# Editing a minibinder against a Priestia GrpB family protein

The starting design was a helical, 71-residue minibinder that rested against its target, a GrpB family protein from Priestia, mainly through its third and fourth helices. None of these binders was made or assayed; all structures and binding effects are predictions.

Target sequence: MAKVQLVPYDAQWPEKFRVLKEQLEGKLAPMKVSIEHIGSTSVPNMMAKPIIDVIVGVEKEEELQYAIDPIRELGYTYVQQYETILPNRRYFVRFKEEGLPDIIRDGDHDFSQDADFHHEAHLHVVVKGSNLWERHLQFRDILRSSEDSLEAYASVKRKLALREWESTNEYAKAKTSVIQGILSR

Starting binder: EIEEKISKLLKNGDSEEPIEELIEDFSGLSEEEFVRVARKLLRAVKKNGGDISDYREIVAEIYFIYFISRR

In silico complex, binder last:
């Protein structure tokens, strides 16, 4: 049974992102990359799950593949299964726990969904300027710049966090209408 | 059921009404179920000689909304 675990905005989240960004830039050099903080932890005063979402924009589609081994060497787990539906994104999870495999191949048991393993960061590697790049930044930027959108999203999160949920699916459904409204402006 | 809705969307080529229904349908799935259903749909389109790129774009948009709704 899944509980929604939201914490108040933590002023240390930007610094945690900065550290991750510097490590990624160093490891991916000389590849030219653009790295942005996304998701709810990138929005000041937003309650969130304490997971740093990072989007990494590469210049060329073939660089998606080139980024995989360097990122695995930094201690991220490469999660392959989503590529069948999102072929232009590579997805990685950094866990708090050590000694975990650095890859979950398509068809493997996806231990990243196991409640015993705690996520520290998620990486979304895409081509800079692609649809996913633009959509993630659009959502972030609207929440950063619009008090009405920020309050609309935060209000739904607060109301839902006060209720017990049988699953995160009910929580996600309740948020979907608000998210679509924010993105349509 | 979901596959039928996506097929209607592609044939009509217009309304955001079907997209909103699809987003709601997918939002009720676990992440494992989402990937499985989406993959099954894409496989069926490819097997029947359809233009898989249009279906992939729709699935990607639905997944984006699904993904951020879980944050």
């Amino acid at each position: 049974m899944a509980k929604v675990q939201l914490v108040p905005y933590d002023a240390q989240w930007p610094e945690k992102f900065r550290v991750l960004k510097e490590q990624l830039e160093g490891k991916l050099a000389p590849m030219k990359v653009s790295i942005e903080h996304i998701g709810s932890t990138s929005v000041p005063n937003m309650m969130a799950k304490p997971i740093i979402d990072v989007i990494v924009g590469v210049e060329k589609e073939e660089e998606l593949q080139y980024a995989i081994d360097p990122i695995r060497e930094l201690g991220y787990t490469y999660v392959q299964q989503y590529e069948t539906i999102l072929p232009n994104r590579r997805y990685f999870v950094r866990f708090k726990e050590e000694g975990l495999p650095d890859i979950i191949r398509d068809g493997d048991h996806d231990f990243s969904q196991d409640a015993d393993f705690h996520h520290e960061a998620h990486l979304h590697v895409v081509v800079k300027g692609s649809n996913l790049w633009e959509r993630h930044l659009q959502f972030r930027d609207i929440l950063r710049s619009s008090e009405d959108s920020l309050e609309a999203y935060a209000s739904v999160k607060r109301k839902l966090a006060l209720r017990e949920w049988e699953s995160t699916n009910e929580y996600a459904k309740a948020k979907t209408s608000v998210i679509q409204g924010i993105l349509s402006r | 059921e979901i596959e039928e809705k996506i097929s209607k969307l592609l044939k009509n080529g217009d309304s955001e009404e079907p997209i909103e229904e699809l987003i709601e349908d997918f939002s009720g799935l676990s992440e494992e179920e989402f990937v499985r259903v989406a993959r099954k749909l894409l496989r069926a389109v490819k097997k029947n000689g359809g233009d898989i790129s249009d279906y992939r774009e729709i699935v990607a948009e639905i997944y984006f909304i699904y993904f951020i709704s879980r944050r």

Binder helix 3 covered the target's Tyr82 and Ile85, with its Arg39 forming a salt bridge to target Asp106. Helix 4 set its Phe64, Phe67 and Ile68 against a surface that included target Tyr91, Leu132, His136 and Phe139. The binder's tail reached target Lys49 and Asp53.

Each mutant was compared with the parent sequence, meaning the best design up to that point.

## 1. A60E

A60E, in helix 4, was predicted to bind better. Alanine had only grazed target Leu86, whereas glutamate lay against Leu86 and Leu132 and hydrogen-bonded to Asn131. The longer side chain probably suited this spot by offering carbons to the leucines and a polar tip to the amide. Binder Tyr63 also gained a hydrogen bond to target Arg89. The edit was kept.

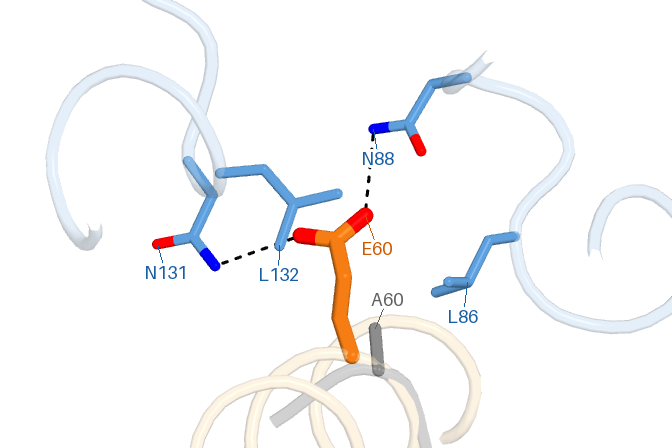
A60E with target Leu86, Asn131 and Leu132, showing the old side chain in gray, the new in orange and target residues in blue. Throughout, dashed lines are the polar contacts of just the one model drawn; only those that persist from model to model count as bonds in the text.

## 2. F67Y

F67Y, further along helix 4, gave a better predicted binder. The ring stayed against target Tyr91, His124 and His136, while the residue gained hydrogen bonds to Asp53, Tyr91, His122 and His124. This pocket apparently had polar groups that a hydroxyl could satisfy without sacrificing aromatic packing. F67Y joined the parent sequence.

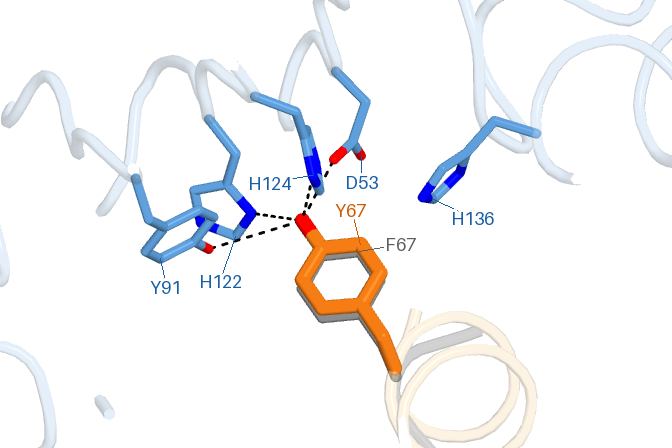
F67Y among target Asp53, Tyr91, His122, His124 and His136.

## 3. E24K

E24K, a charge reversal in helix 2, was predicted to be neutral. Glutamate had brushed target Lys173, and lysine merely skimmed Ser177 and Gln180. The position seemed too peripheral for charge to matter much, and the parent sequence stood.

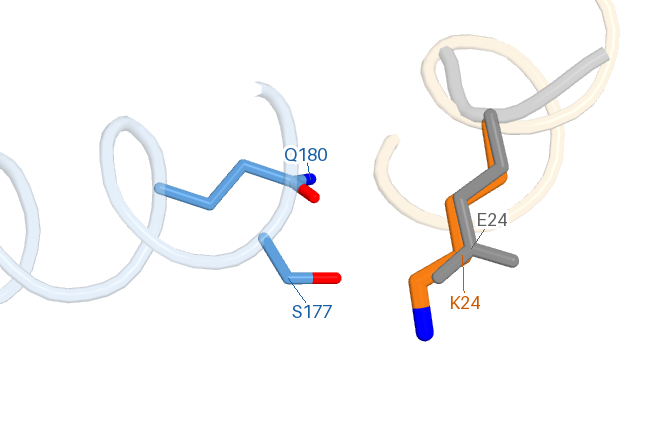
E24K beside target Ser177 and Gln180.

## 4. E1S

E1S left predicted binding about the same and was not kept. Neither residue at the binder's N-terminus made lasting contact with the target.

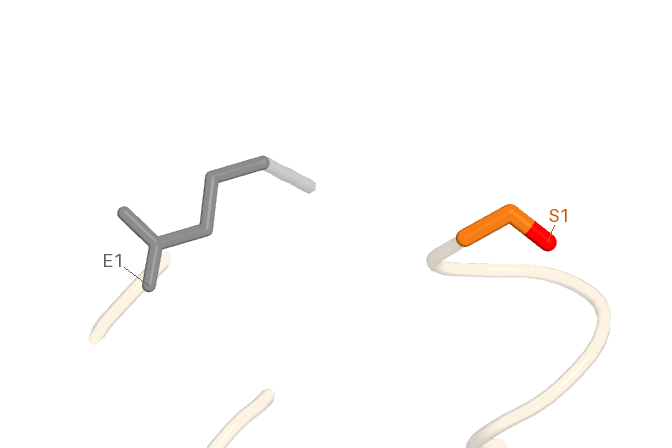
E1S, with the old binder overlaid on the new pose and no target residue near enough to draw.

## 5. E20K+I65F+Y66W

Together, E20K+I65F+Y66W were predicted to be neutral. Binder position 20 remained at the fringe of target Gln180. In helix 4, the new phenylalanine exchanged target Thr176 for Ile179, Gln180 and Leu183, and the tryptophan reached Tyr82. However, hydrogen bonds to target Tyr82 and Tyr91 disappeared, perhaps offsetting the extra packing. The mutant was set aside.

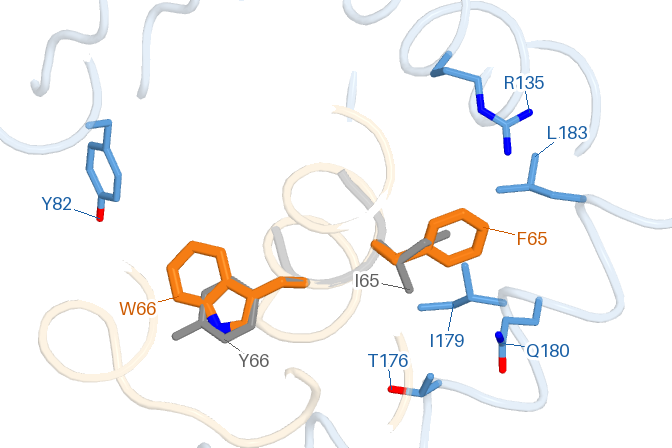
I65F and Y66W with target Tyr82, Thr176, Ile179, Gln180 and Leu183.

## 6. S27H+A38W+R70F

S27H+A38W+R70F was predicted to bind far worse and was dropped. The loop histidine settled against target Ala172, and tryptophan met Ile85, as alanine had. Binder position 70 lost its backbone hydrogen bond to target Lys49, and binder Tyr67 lost its packing with target Tyr91. Extra bulk in helix 3 or a disturbed tail could have been responsible, but the edits were not separated.

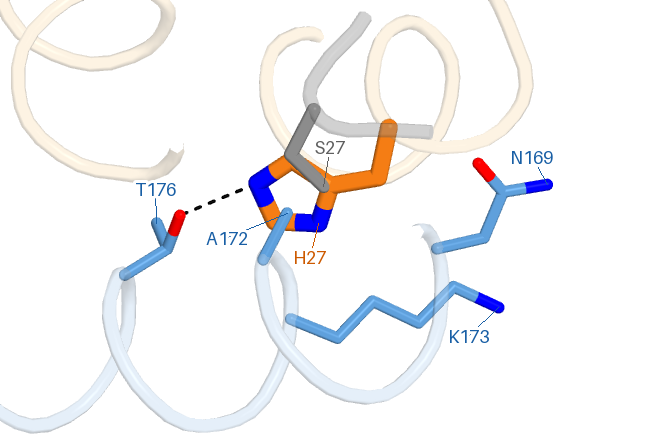
S27H near target Asn169, Ala172, Lys173 and Thr176.

## 7. D14L

D14L made no appreciable difference to predicted binding. This binder loop position had no stable target contact, whether charged or hydrophobic, and the aspartate stayed.

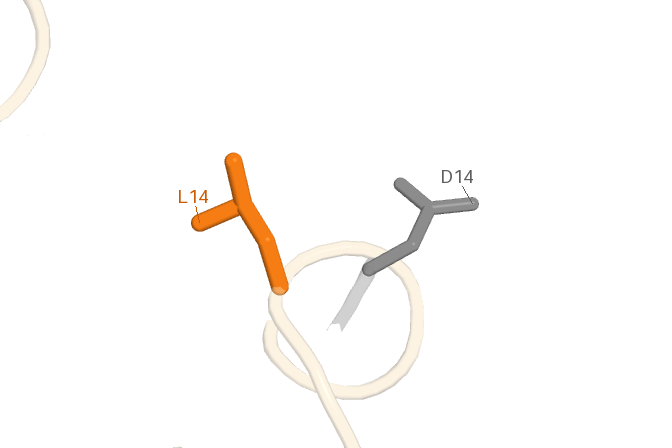
D14L, with no target residue close enough to show.

## 8. L29T

L29T, in the loop before helix 3, produced a poorer predicted binder. Leucine's light touch on target Asn169 vanished, and binder Glu32 came close to the like-charged target Asp110. So faint a direct contact explains little; leucine may instead have helped position the loop and helix. The edit was discarded.

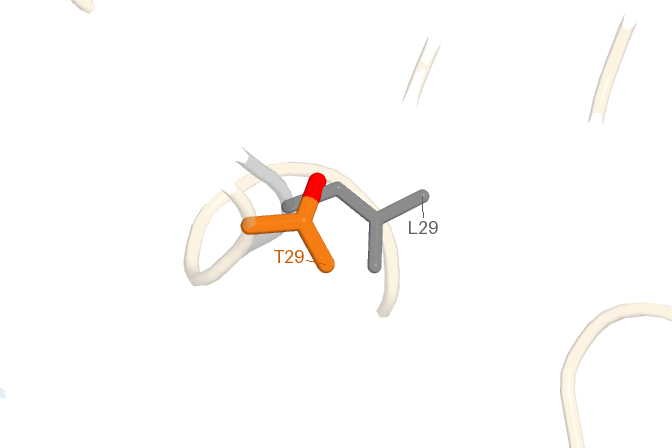
L29T, with no target residue within drawing range.

## 9. I68L+S69N+R70K

I68L+S69N+R70K, at the end of helix 4, was predicted to bind about as well as the parent sequence. Leucine preserved the contacts with target Phe139 and Ile179, and lysine kept the backbone bond to Lys49. Asparagine added hydrogen bonds to target Thr176 and the Ala172 backbone, but binder Tyr67 lost its bond to target Tyr91. Gains and losses may have cancelled, and nothing was carried forward.

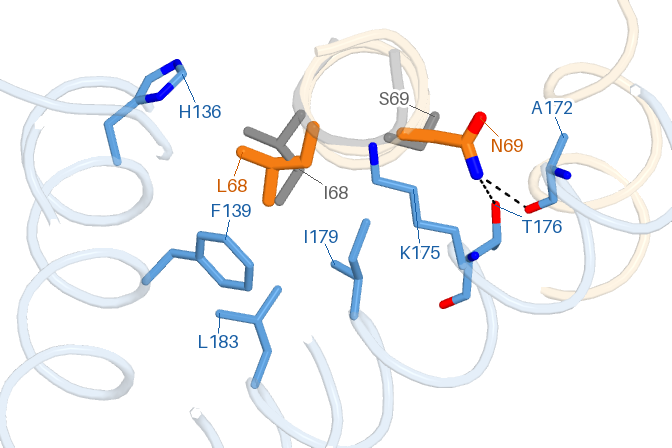
I68L and S69N with target Phe139, Ala172, Lys175, Thr176 and Ile179.

## 10. F34N

F34N, in helix 3, was predicted to be deleterious. Phenylalanine had leaned on target Ile85, while asparagine found no steady partner. The smaller, polar side chain probably left that hydrophobic patch less well covered, and phenylalanine was retained.

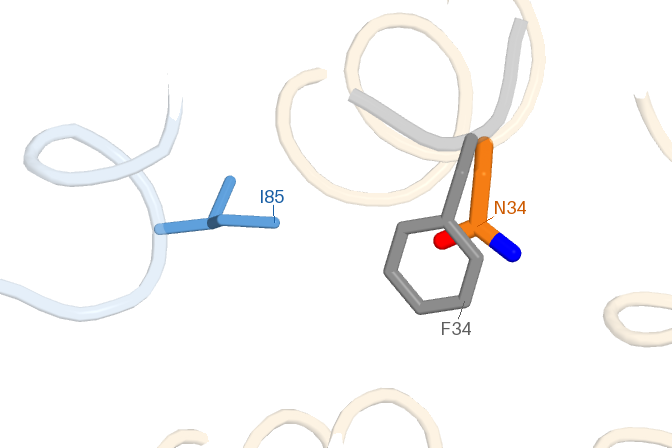
F34N opposite target Ile85.

## 11. E24Y+Y67L+R70Y

E24Y+Y67L+R70Y was a poorer predicted binder and was not adopted. Binder Leu67 touched only target His124, giving up tyrosine's entire hydrogen-bond network. Binder Tyr70 traded the backbone bond to target Lys49 for contact with Ala172, while binder Tyr24 gained a hydrogen bond to target Gln180. The lost network is a plausible cause, though the other edits may have contributed.

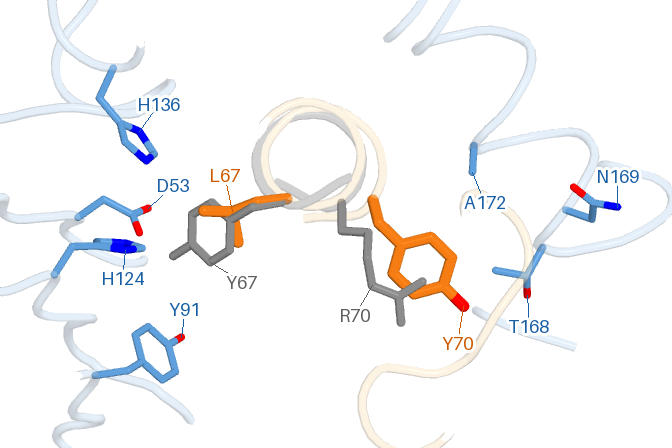
Y67L and R70Y with target Asp53, Tyr91, His124, His136 and Ala172.

## 12. E24K+E31S+Y66W

E24K+E31S+Y66W was predicted to be beneficial. In helix 3, serine kept glutamate's hydrogen bond to target Tyr82 and replaced packing against Gln113 with another hydrogen bond. Binder Lys24 and Trp66 had no persistent target contacts. A short polar residue may fit position 31 well, and E24K alone had been neutral, but no mutant isolated the serine. All three edits entered the parent sequence.

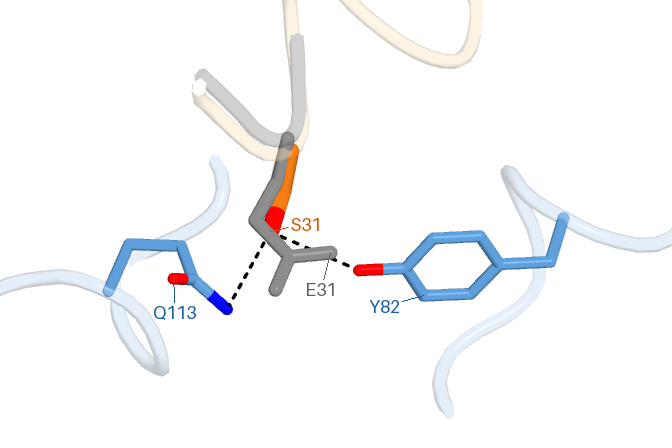
E31S with target Tyr82 and Gln113.

## 13. V59N+F64S+I68L

V59N+F64S+I68L, all in helix 4, gave a far poorer predicted binder. Binder Phe64 had nestled among target Leu132, Arg135, His136 and Leu183, a surface that serine scarcely reached. Asparagine likewise loosened valine's contact with target Ile85. Leucine still met target Phe139 and Ile179, as in mutant 9, so lost hydrophobic packing at the other two positions seemed the likelier explanation. The mutant was dropped.

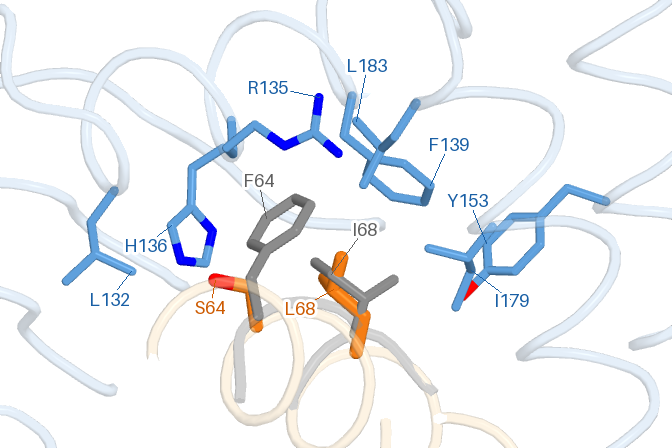
I68L and F64S with target Leu132, Arg135, His136, Phe139, Ile179 and Leu183.

## 14. R70K

On its own, R70K was predicted to be neutral. Lysine lost arginine's hydrogen bond to target Asn169 but held the backbone bond to Lys49, suggesting that the former was dispensable. Arginine remained.

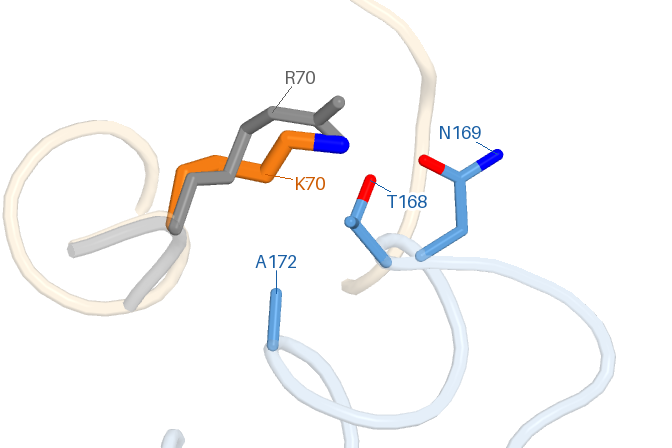
R70K near target Thr168, Asn169 and Ala172.

## 15. S27A+V59F+R71Q

S27A+V59F+R71Q was a comparable predicted binder and was not kept. Binder position 27 shifted from target Thr176 to Ala172 and Lys173, and phenylalanine took over valine's contact with Ile85. The terminal glutamine lost arginine's hydrogen bond to target His122. Either these changes mattered little, or new packing elsewhere compensated.

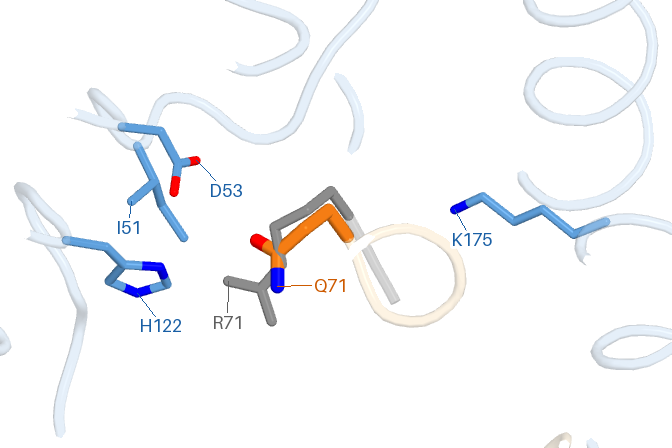
R71Q with target Ile51, Asp53, His122 and Lys175.

## 16. E33D

E33D was predicted to be neutral. Shortening this helix 3 side chain preserved its charge, and neither version engaged the target consistently. The parent sequence was unchanged.

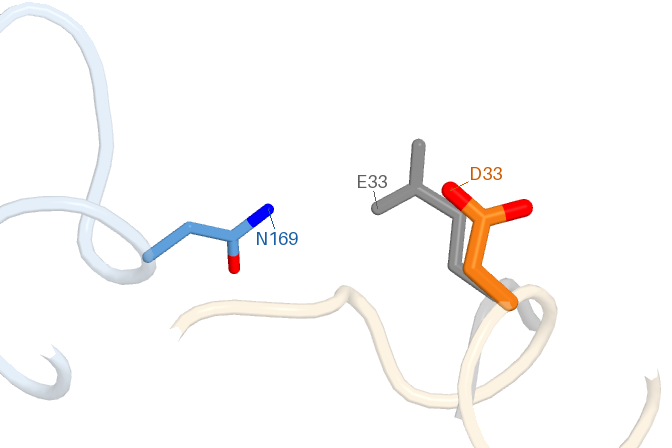
E33D and target Asn169.

## 17. V35Y+A38F+W66Y

V35Y+A38F+W66Y was predicted to bind worse. Binder position 35 kept target Tyr82 but lost Gln81, position 38 still met Ile85, and position 66 remained unengaged. Binder Ser31 and Arg39 lost their hydrogen bonds to target Tyr82 and Thr84, respectively. The larger rings may have unsettled helix 3, although neither was tried alone. These edits were left out.

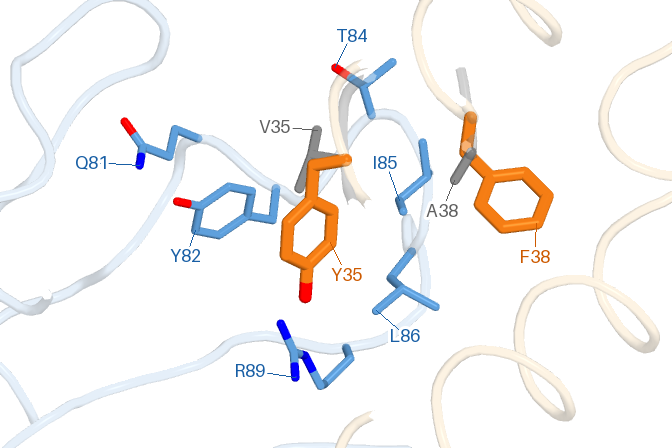
V35Y and A38F with target Gln81, Tyr82, Thr84 and Ile85.

## The final design

The best design was mutant 12, carrying E24K+E31S+A60E+Y66W+F67Y. It was predicted to bind far better than the start, with a confidently modelled interface.

Final binder: EIEEKISKLLKNGDSEEPIEELIKDFSGLSSEEFVRVARKLLRAVKKNGGDISDYREIVEEIYFIWYISRR

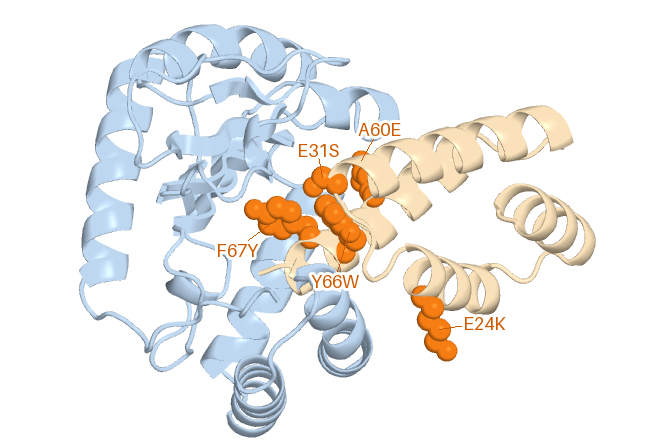
The final complex, with the target pale blue, the binder pale orange and side chains that differ from the start as orange spheres.

## What this target wants

In binder helix 4, the predictions favor combining packing with hydrogen bonds: tyrosine at 67 for the pocket around target Asp53 and His124, and glutamate at 60 for target Leu86, Leu132 and Asn131. Combined edits also point to hydrophobic residues at binder positions 59 and 64, while isoleucine or leucine appears acceptable at 68.

In helix 3, they favor phenylalanine at 34 against target Ile85 and, less certainly, serine at 31 and small side chains at 35 and 38. Arginine or lysine at binder position 70 preserves the backbone bond to target Lys49.

The predictions argue against replacing binder Leu29 or Phe34 with small polar residues. Aromatics at 38 or 70, polar replacements at 59 and 64, and leucine at 67 also look best avoided, though each appeared only alongside other edits.